# Fitting a helical minibinder to an ArsR family regulator

How does a binder cover an apolar patch when charged side chains crowd its edges? That was the problem posed by this site on an ArsR family transcriptional regulator from Actinomycetes. Alanine, glycine, leucine and aromatic residues lay close to aspartate, arginine and lysine, which are costly to shield from water without a partner.

Target sequence: MPGTSETAPSDTVSEPCLRGDAALARAFTFLGKRWNAVLLGVLGRRPSGFRELSRAIGRISDSVLSERLAELTRAGLIARTVDEGPPVSVSYALTDCGRALMPALEQISQWAQENLPSEGRRQAGE

Starting minibinder, 75 residues: GLTPAQLKARASRLVREHEIEFLRAQNRVYDLDELYAAFQEFLDYAIEVLESPRPSPRLARRFERAVRRFERAAQ

Co-folded model of the target and the binder:
Amino acid sequence: MPGTSETAPSDTVSEPCLRGDAALARAFTFLGKRWNAVLLGVLGRRPSGFRELSRAIGRISDSVLSERLAELTRAGLIARTVDEGPPVSVSYALTDCGRALMPALEQISQWAQENLPSEGRRQAGE
Amino acid sequence: GLTPAQLKARASRLVREHEIEFLRAQNRVYDLDELYAAFQEFLDYAIEVLESPRPSPRLARRFERAVRRFERAAQ
């Protein structure tokens, strides 16, 4: 008998909902860290080296940038590639997993443009 | 205190609400570093609550502390 097990009284939340909310929370452990969404967005446009990423963000320290690139690499969202030609160079690019995340980020960005005030409108006096 | 099922329901609801509030608060808070730190702590405990078969009273207290920290940071 396939049954919904209803063991808790009032505020019953189904197991699929609990798993979905836990998955959402796990996604935000990456997306909710400062700079991670911006880094993924920059890399979504093209592979980039460390200096390029540092300049694109402007406000991130080298130690934080290095830490975030390591974390995103360990999570499987980006890959570090060494070009051993002269000169030796390092670039970062989205993996297939990281690229698969980009449509979701684009939808979040569009939602934010429509629903959240920009810093420019409040801070710049505009 | 809340039962384990009630705690999970609360964590489930707050995950959805706080992720929206986190996105909104980034443009208004004075201490952005604290907002990010508080949000990460909240997420860590919410995940632990949601993934524990029977969250303990100690986990519940830690989760509620993290909730209050985030709510203060997001003002």

The binder's first two helices lay against the target helix that carried Asp21, Phe28 and Gly32, with helix 1 also reaching target Trp111 and Leu116. At each step, a script chose replacements to make in the running best. Every structure and binding outcome here came from computation rather than measurement.

## Step 1. I47M and E51S

With I47M and E51S in helix 2, the design was predicted to bind more weakly. Ile47 had rested against target Ala25 and Arg26, while Glu51 formed a salt bridge with that arginine. Serine cannot supply the charge, a plausible cost, although the variant could not be placed reliably on the target.

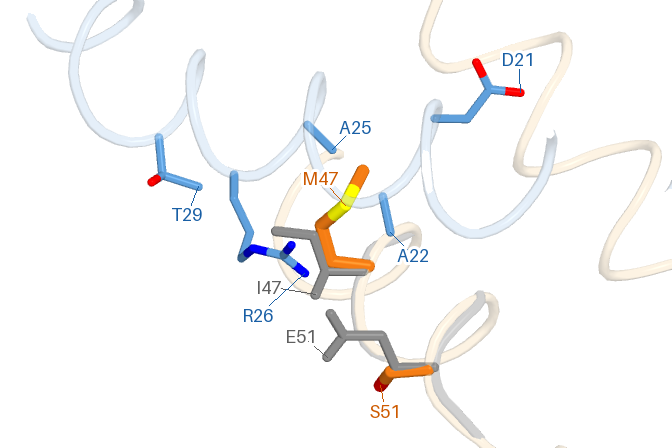
I47M and E51S overlaid on the earlier pose, with old side chains gray, new ones orange, and target residues including Ala25 and Arg26 blue. Dashes in these pictures mark polar contacts in a single prediction; the description keeps to bonds found in a majority of the models.

## Step 2. L50I and E51R

Weaker binding was also predicted for L50I with E51R. In helix 2, Leu50 had covered target Asp21 and Ala22, and isoleucine moved its branch nearer the backbone. Arg51 may have repelled target Arg26, the former salt-bridge partner, but no dependable complex emerged to show this.

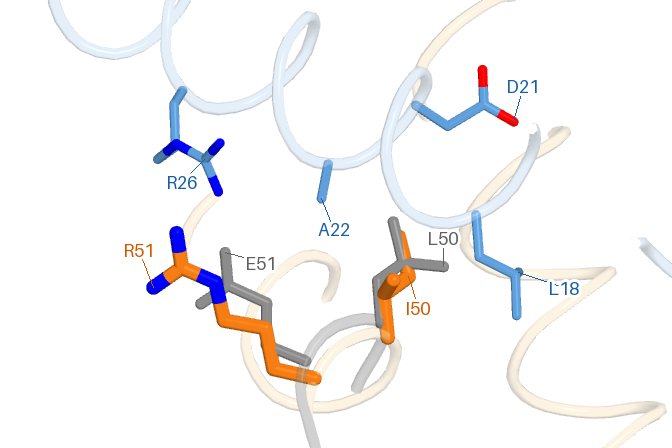
L50I and E51R on the earlier pose, beside target Asp21, Ala22 and Arg26.

## Step 3. N27G and I47A

The replacements N27G and I47A weakened predicted binding and left the binder's placement uncertain. Glycine removed the helix 1 amide that had hydrogen-bonded to the backbone of target Pro117, and it tends to loosen helices. Alanine offered less surface to target Ala25 and Arg26. Either loss could have mattered.

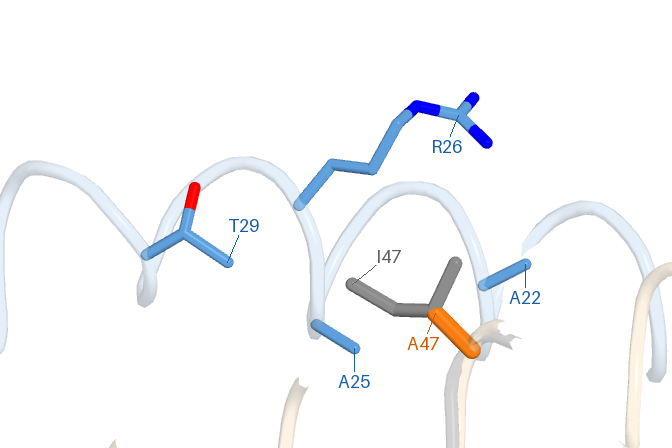
I47A superimposed on the earlier pose near target Ala25 and Arg26.

## Step 4. F39D and Q40H

The variant carrying F39D and Q40H was predicted to bind more weakly. In helix 2, Phe39 had lain against target Phe28 and Gly32, and Gln40 against target Lys33. The new arrangement was unresolved, but exchanging a ring for a carboxylate beside an apolar surface probably carried a desolvation cost.

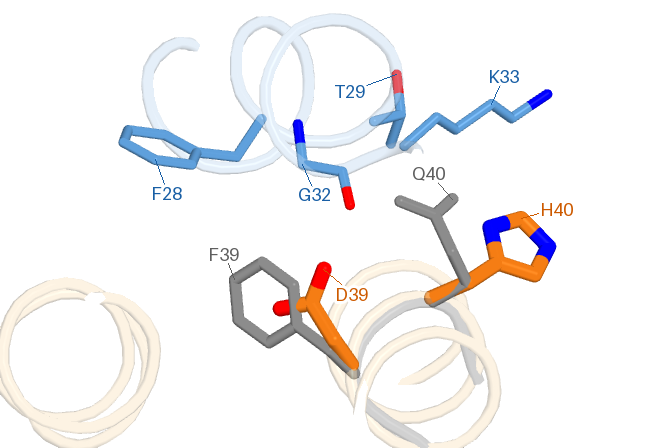
F39D and Q40H on the earlier pose, with target Phe28, Gly32 and Lys33.

## Step 5. S12Q and R16E

In helix 1, S12Q and R16E gave weaker predicted binding. Both original residues had engaged target Asp21, Ser12 by a hydrogen bond and Arg16 by a salt bridge. Glutamate would set acid against acid, and glutamine might overreach, though the modelled complex was too uncertain to confirm either.

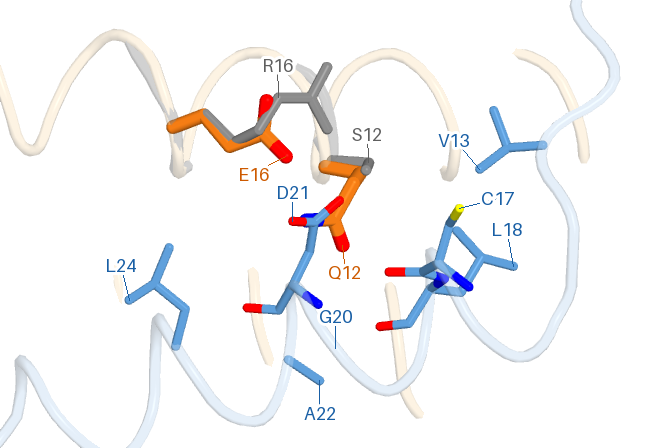
S12Q and R16E overlaid on the earlier pose around target Asp21.

## Step 6. N27Q and L50M

With N27Q and L50M, the design was predicted to bind more tightly and became the running best. Gln27 lay against target Leu116, whereas asparagine had bonded to the Pro117 backbone. The longer, flexible Met50 kept target Asp21 and Ala22 and also reached Leu18.

Elsewhere, binder Ala9 met target Thr12 and Val13, and binder Arg16 settled against target Asp21, while binder Phe39 lost target Gly32. Broader packing may explain the gain, but neither replacement was tested alone.

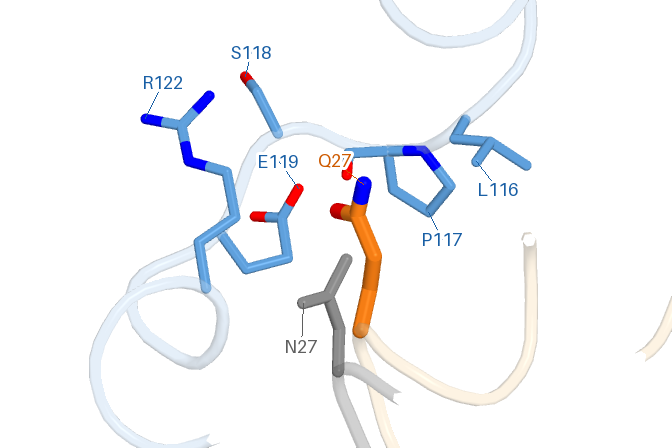
N27Q beside target Leu116 and Pro117.

## Step 7. L2M and I47Y

Predicted binding became far weaker with L2M and I47Y, and no trustworthy arrangement was found. Leu2, in a binder loop, had made no lasting target contact. Suspicion therefore fell on Tyr47, whose ring may have been too large for the space against target Ala25 and Arg26.

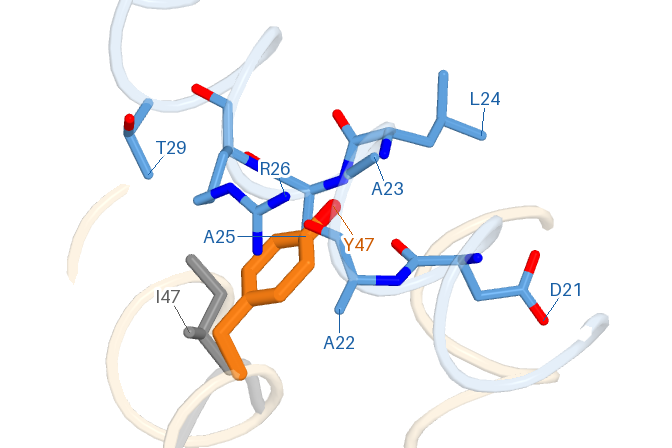
I47Y on the earlier pose, facing target Ala25 and Arg26.

## Step 8. E19A

The single replacement E19A made predicted binding far tighter and was carried forward. In helix 1, Glu19 had pressed against target Leu24 and Phe28, neither of which could compensate its charge. Alanine kept the Phe28 contact, and binder Val15 now reached target Leu24. The likely benefit was that the apolar surfaces could meet without stripping water from a carboxylate.

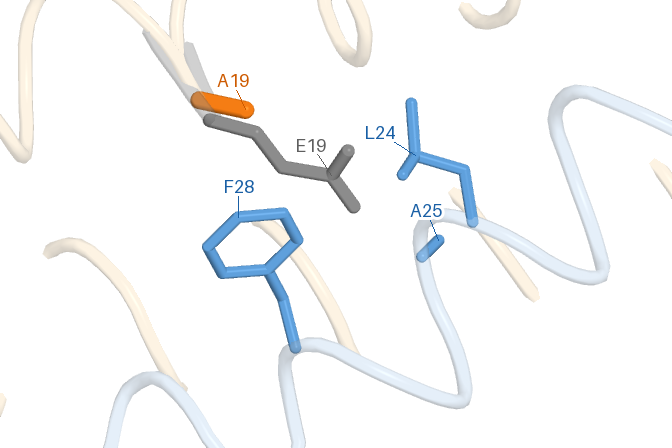
E19A opposite target Leu24, Ala25 and Phe28.

## Step 9. L43Q and E51V

Combining L43Q with E51V produced a design predicted to bind far more weakly. Leu43 in helix 2 had spanned target Ala25, Phe28 and Thr29; glutamine retained only Phe28, adding a hydrogen bond to its backbone. Val51 gave up the salt bridge to target Arg26 and merely grazed Ala22.

Binder Ser12 gained contact with target Val13, and binder Gln40 bonded to the backbone of target Thr29. These gains apparently could not repay the lost apolar cover and charge pairing.

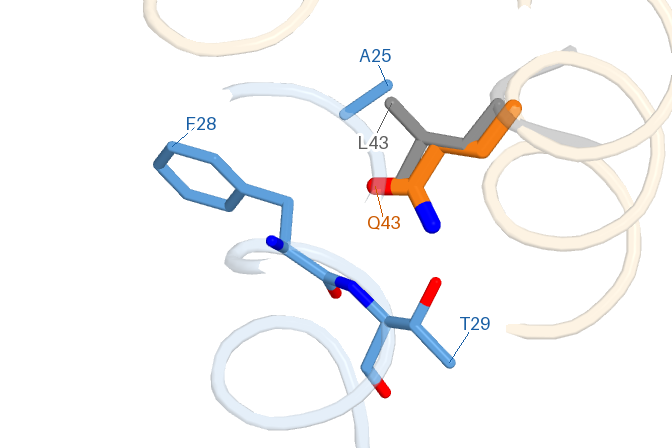
L43Q with target Ala25, Phe28 and Thr29.

## Step 10. R24V

R24V left predicted binding essentially unchanged and was not kept. Arginine and valine both touched target Leu116 from helix 1, suggesting that this contact used the side chain's hydrocarbon portion and had little need of its charge.

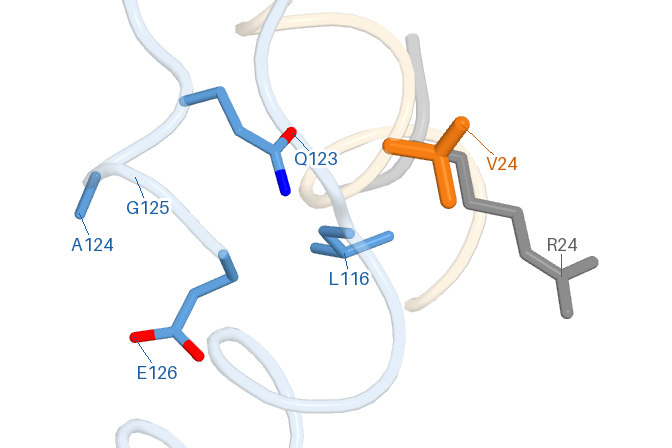
R24V near target Leu116 and residues Gln123 to Glu126.

## Step 11. Y36D and F39W

Far weaker binding was predicted for Y36D with F39W in helix 2. Tyr36 had stretched across target Gly32, Lys33 and Arg34, whereas aspartate made only a salt bridge to Arg34. Trp39 kept target Phe28 and added Gly32. The new ion pair may have been a poor substitute for a broad ring, though tryptophan's bulk could also have hurt.

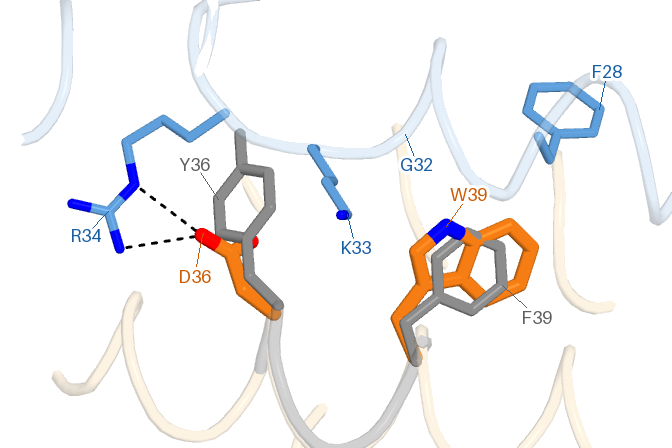
Y36D and F39W alongside target Phe28, Gly32, Lys33 and Arg34.

## Step 12. F22L and D31N

The design with F22L and D31N was predicted to bind more tightly, so both entered the running best. Leu22 in helix 1 met target Gly32 as phenylalanine had, and binder loop residue 31 had no persistent target contact in either form. Binder Gln40 gained a hydrogen bond to the backbone of target Gly32. Perhaps the smaller leucine allowed a closer fit, but the contacts did not establish which replacement helped.

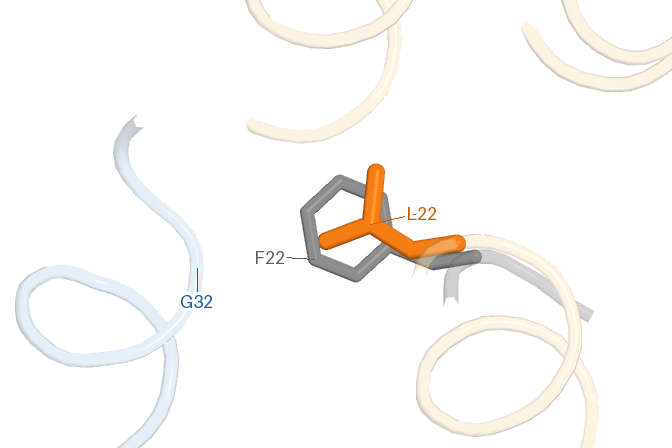
F22L next to target Gly32.

## Step 13. V15Y and I47V

Together, V15Y and I47V greatly weakened predicted binding, leaving no reliable placement. Val15 in helix 1 had fitted against target Leu24 and Ala25, where tyrosine may have wedged the helices apart. Val47 also trimmed a carbon from the side chain that had met target Ala25 and Arg26.

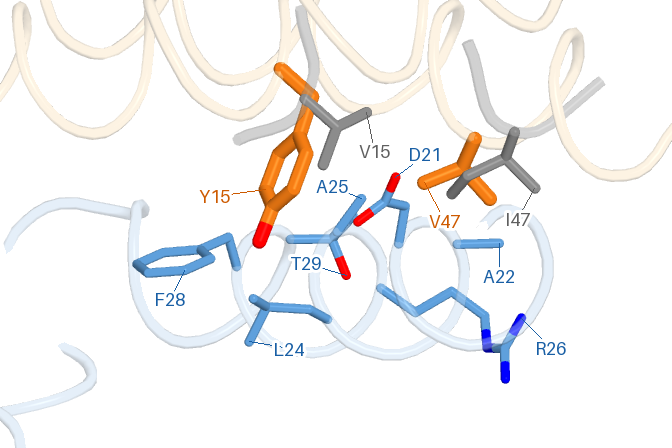
V15Y and I47V with target Leu24, Ala25 and Arg26.

## Step 14. L22N and M50K

After L22N and M50K, the design was predicted to bind far more weakly. Leu22 had covered target Gly32, and Met50 target Leu18, Asp21 and Ala22. Lysine might seem a natural partner for that aspartate, but no credible complex supported the pairing. Making both apolar side chains polar probably sacrificed useful burial.

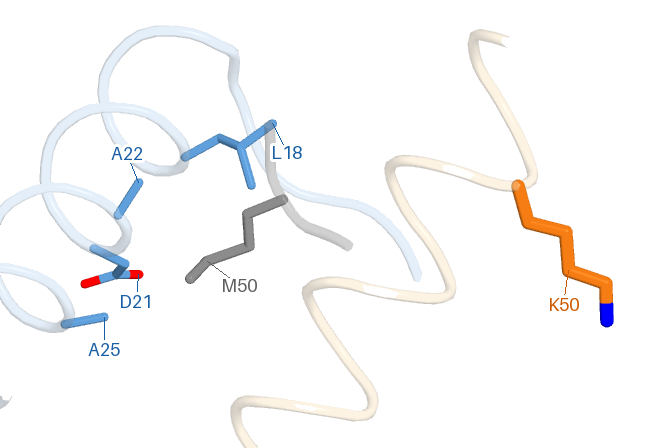
M50K superimposed on the earlier pose near target Leu18, Asp21 and Ala22.

## Step 15. L32Q and Y36W

The helix 2 replacements L32Q and Y36W led to much weaker predicted binding. Gln32 only brushed target Arg34, where leucine had packed, and Trp36 covered target Thr29, Gly32 and Lys33 but abandoned Arg34.

Binder Gln26 gained a hydrogen bond to the backbone of target Gly32. However, binder Phe39 lost that glycine, and binder Gln40 lost its bonds to the target backbone at Phe28 and Gly32, suggesting that the disturbance spread along the helix.

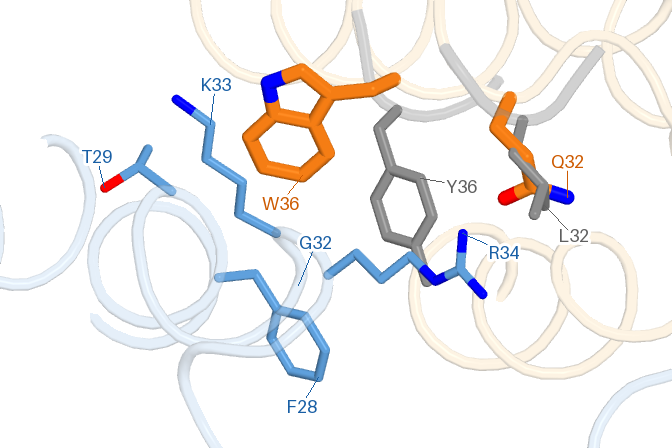
L32Q and Y36W beside target Thr29, Gly32, Lys33 and Arg34.

## Step 16. A5L and Q40I

A5L with Q40I was predicted to weaken binding sharply. Residue 5 in helix 1 skimmed target Asp11 in either form. Ile40 touched target Thr29 and Lys33 but could not reproduce glutamine's hydrogen bonds to the target backbone, the likelier cause of the decline. Binder Leu22 also lost target Gly32.

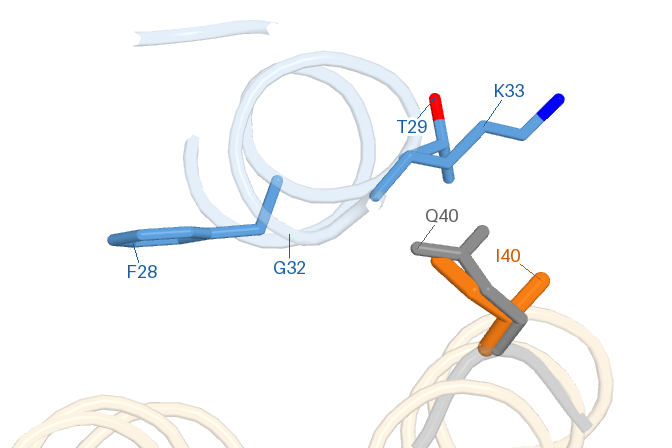
Q40I among target Phe28, Thr29, Gly32 and Lys33.

## Step 17. A9E and D33S

The variant bearing A9E and D33S was predicted to bind far more weakly. In helix 1, Glu9 kept target Val13 but lost Thr12. In helix 2, Ser33 scarcely reached target Arg34, with which aspartate had formed a salt bridge. Opposite ends of the interface may thus have loosened together.

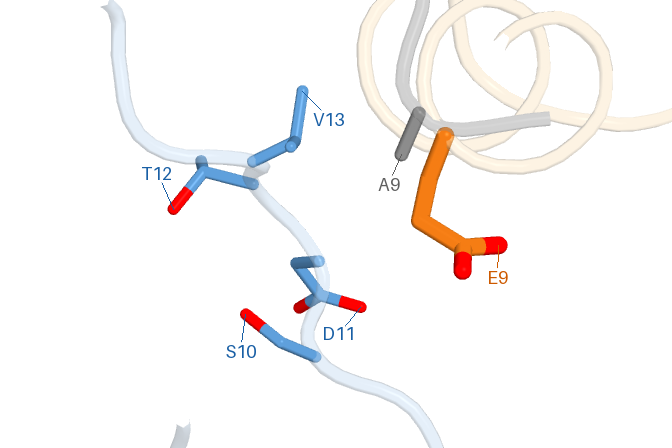
A9E beside target Asp11, Thr12 and Val13.

## Step 18. S12W and L43W

Introducing S12W and L43W made predicted binding far weaker, and the binder's position became uncertain. Ser12 had hydrogen-bonded to target Asp21, while Leu43 had nestled among target Ala25, Phe28 and Thr29. One or both sites probably lacked room for an indole ring.

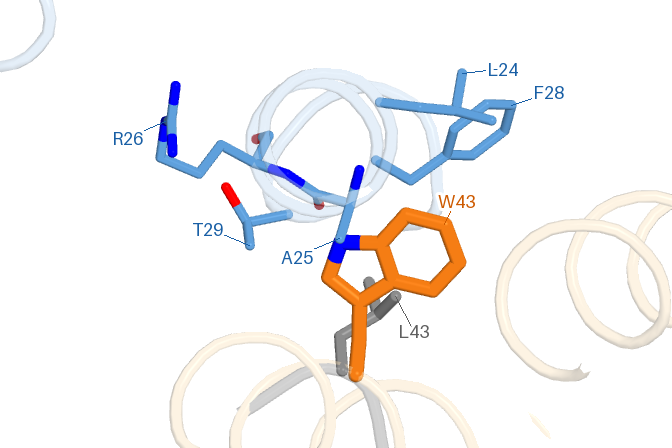
L43W on the earlier pose, with target Ala25, Phe28 and Thr29.

## Step 19. L32G

On its own, L32G yielded a design predicted to bind more weakly. Leu32 had lain against target Arg34, and glycine left only a glancing contact. Lost packing along the arginine could explain this, as could greater flexibility in helix 2.

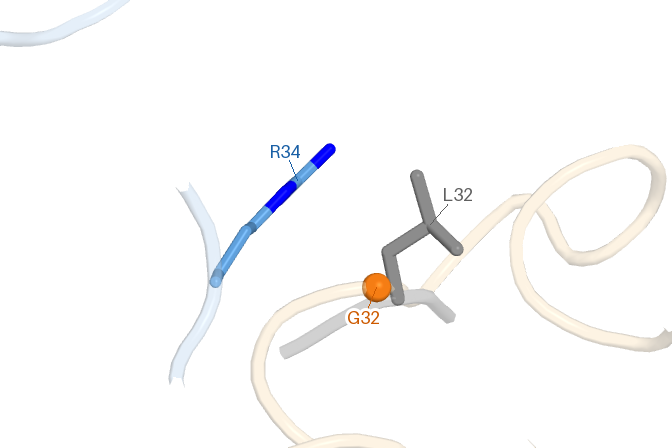
L32G opposite target Arg34.

## What the predictions favored

The best design came from step 12. It carried E19A, F22L, N27Q, D31N and L50M and was predicted to bind far more tightly than the start, with a confidently modelled interface.

Final sequence: GLTPAQLKARASRLVREHAIELLRAQQRVYNLDELYAAFQEFLDYAIEVMESPRPSPRLARRFERAVRRFERAAQ

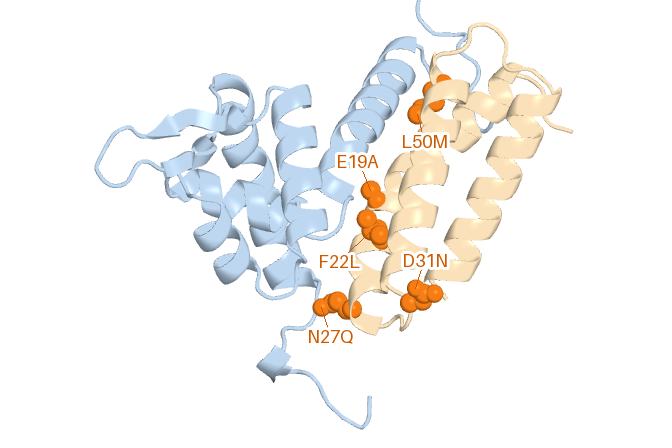
The final complex, with the target pale blue, the binder pale orange and side chains that differ from the start as orange spheres.

The predictions favored a closely fitted apolar centre over target Leu24, Ala25 and Phe28, built from binder Val15, Ala19, Phe39, Leu43 and Ile47. The clearest preference was for a small, uncharged side chain at position 19. Farther out, binder Leu22 covered target Gly32, binder Met50 reached target Leu18, and binder Ile20 and Leu23 met target Trp111, although those two were never varied.

Around that centre, the favored binder gave the target's polar groups specific partners: Ser12 and Arg16 for target Asp21, Glu51 for target Arg26, Asp33 for target Arg34, and the Gln40 amide for the target backbone. Binder Leu32 and Tyr36 supplied packing along target Arg34.

Most replacements came in pairs, so most individual preferences remained inferences. Taken together, the predictions argued against putting charge or larger rings into the centre, removing the flanking salt bridges, or trading broad packing for an isolated polar contact.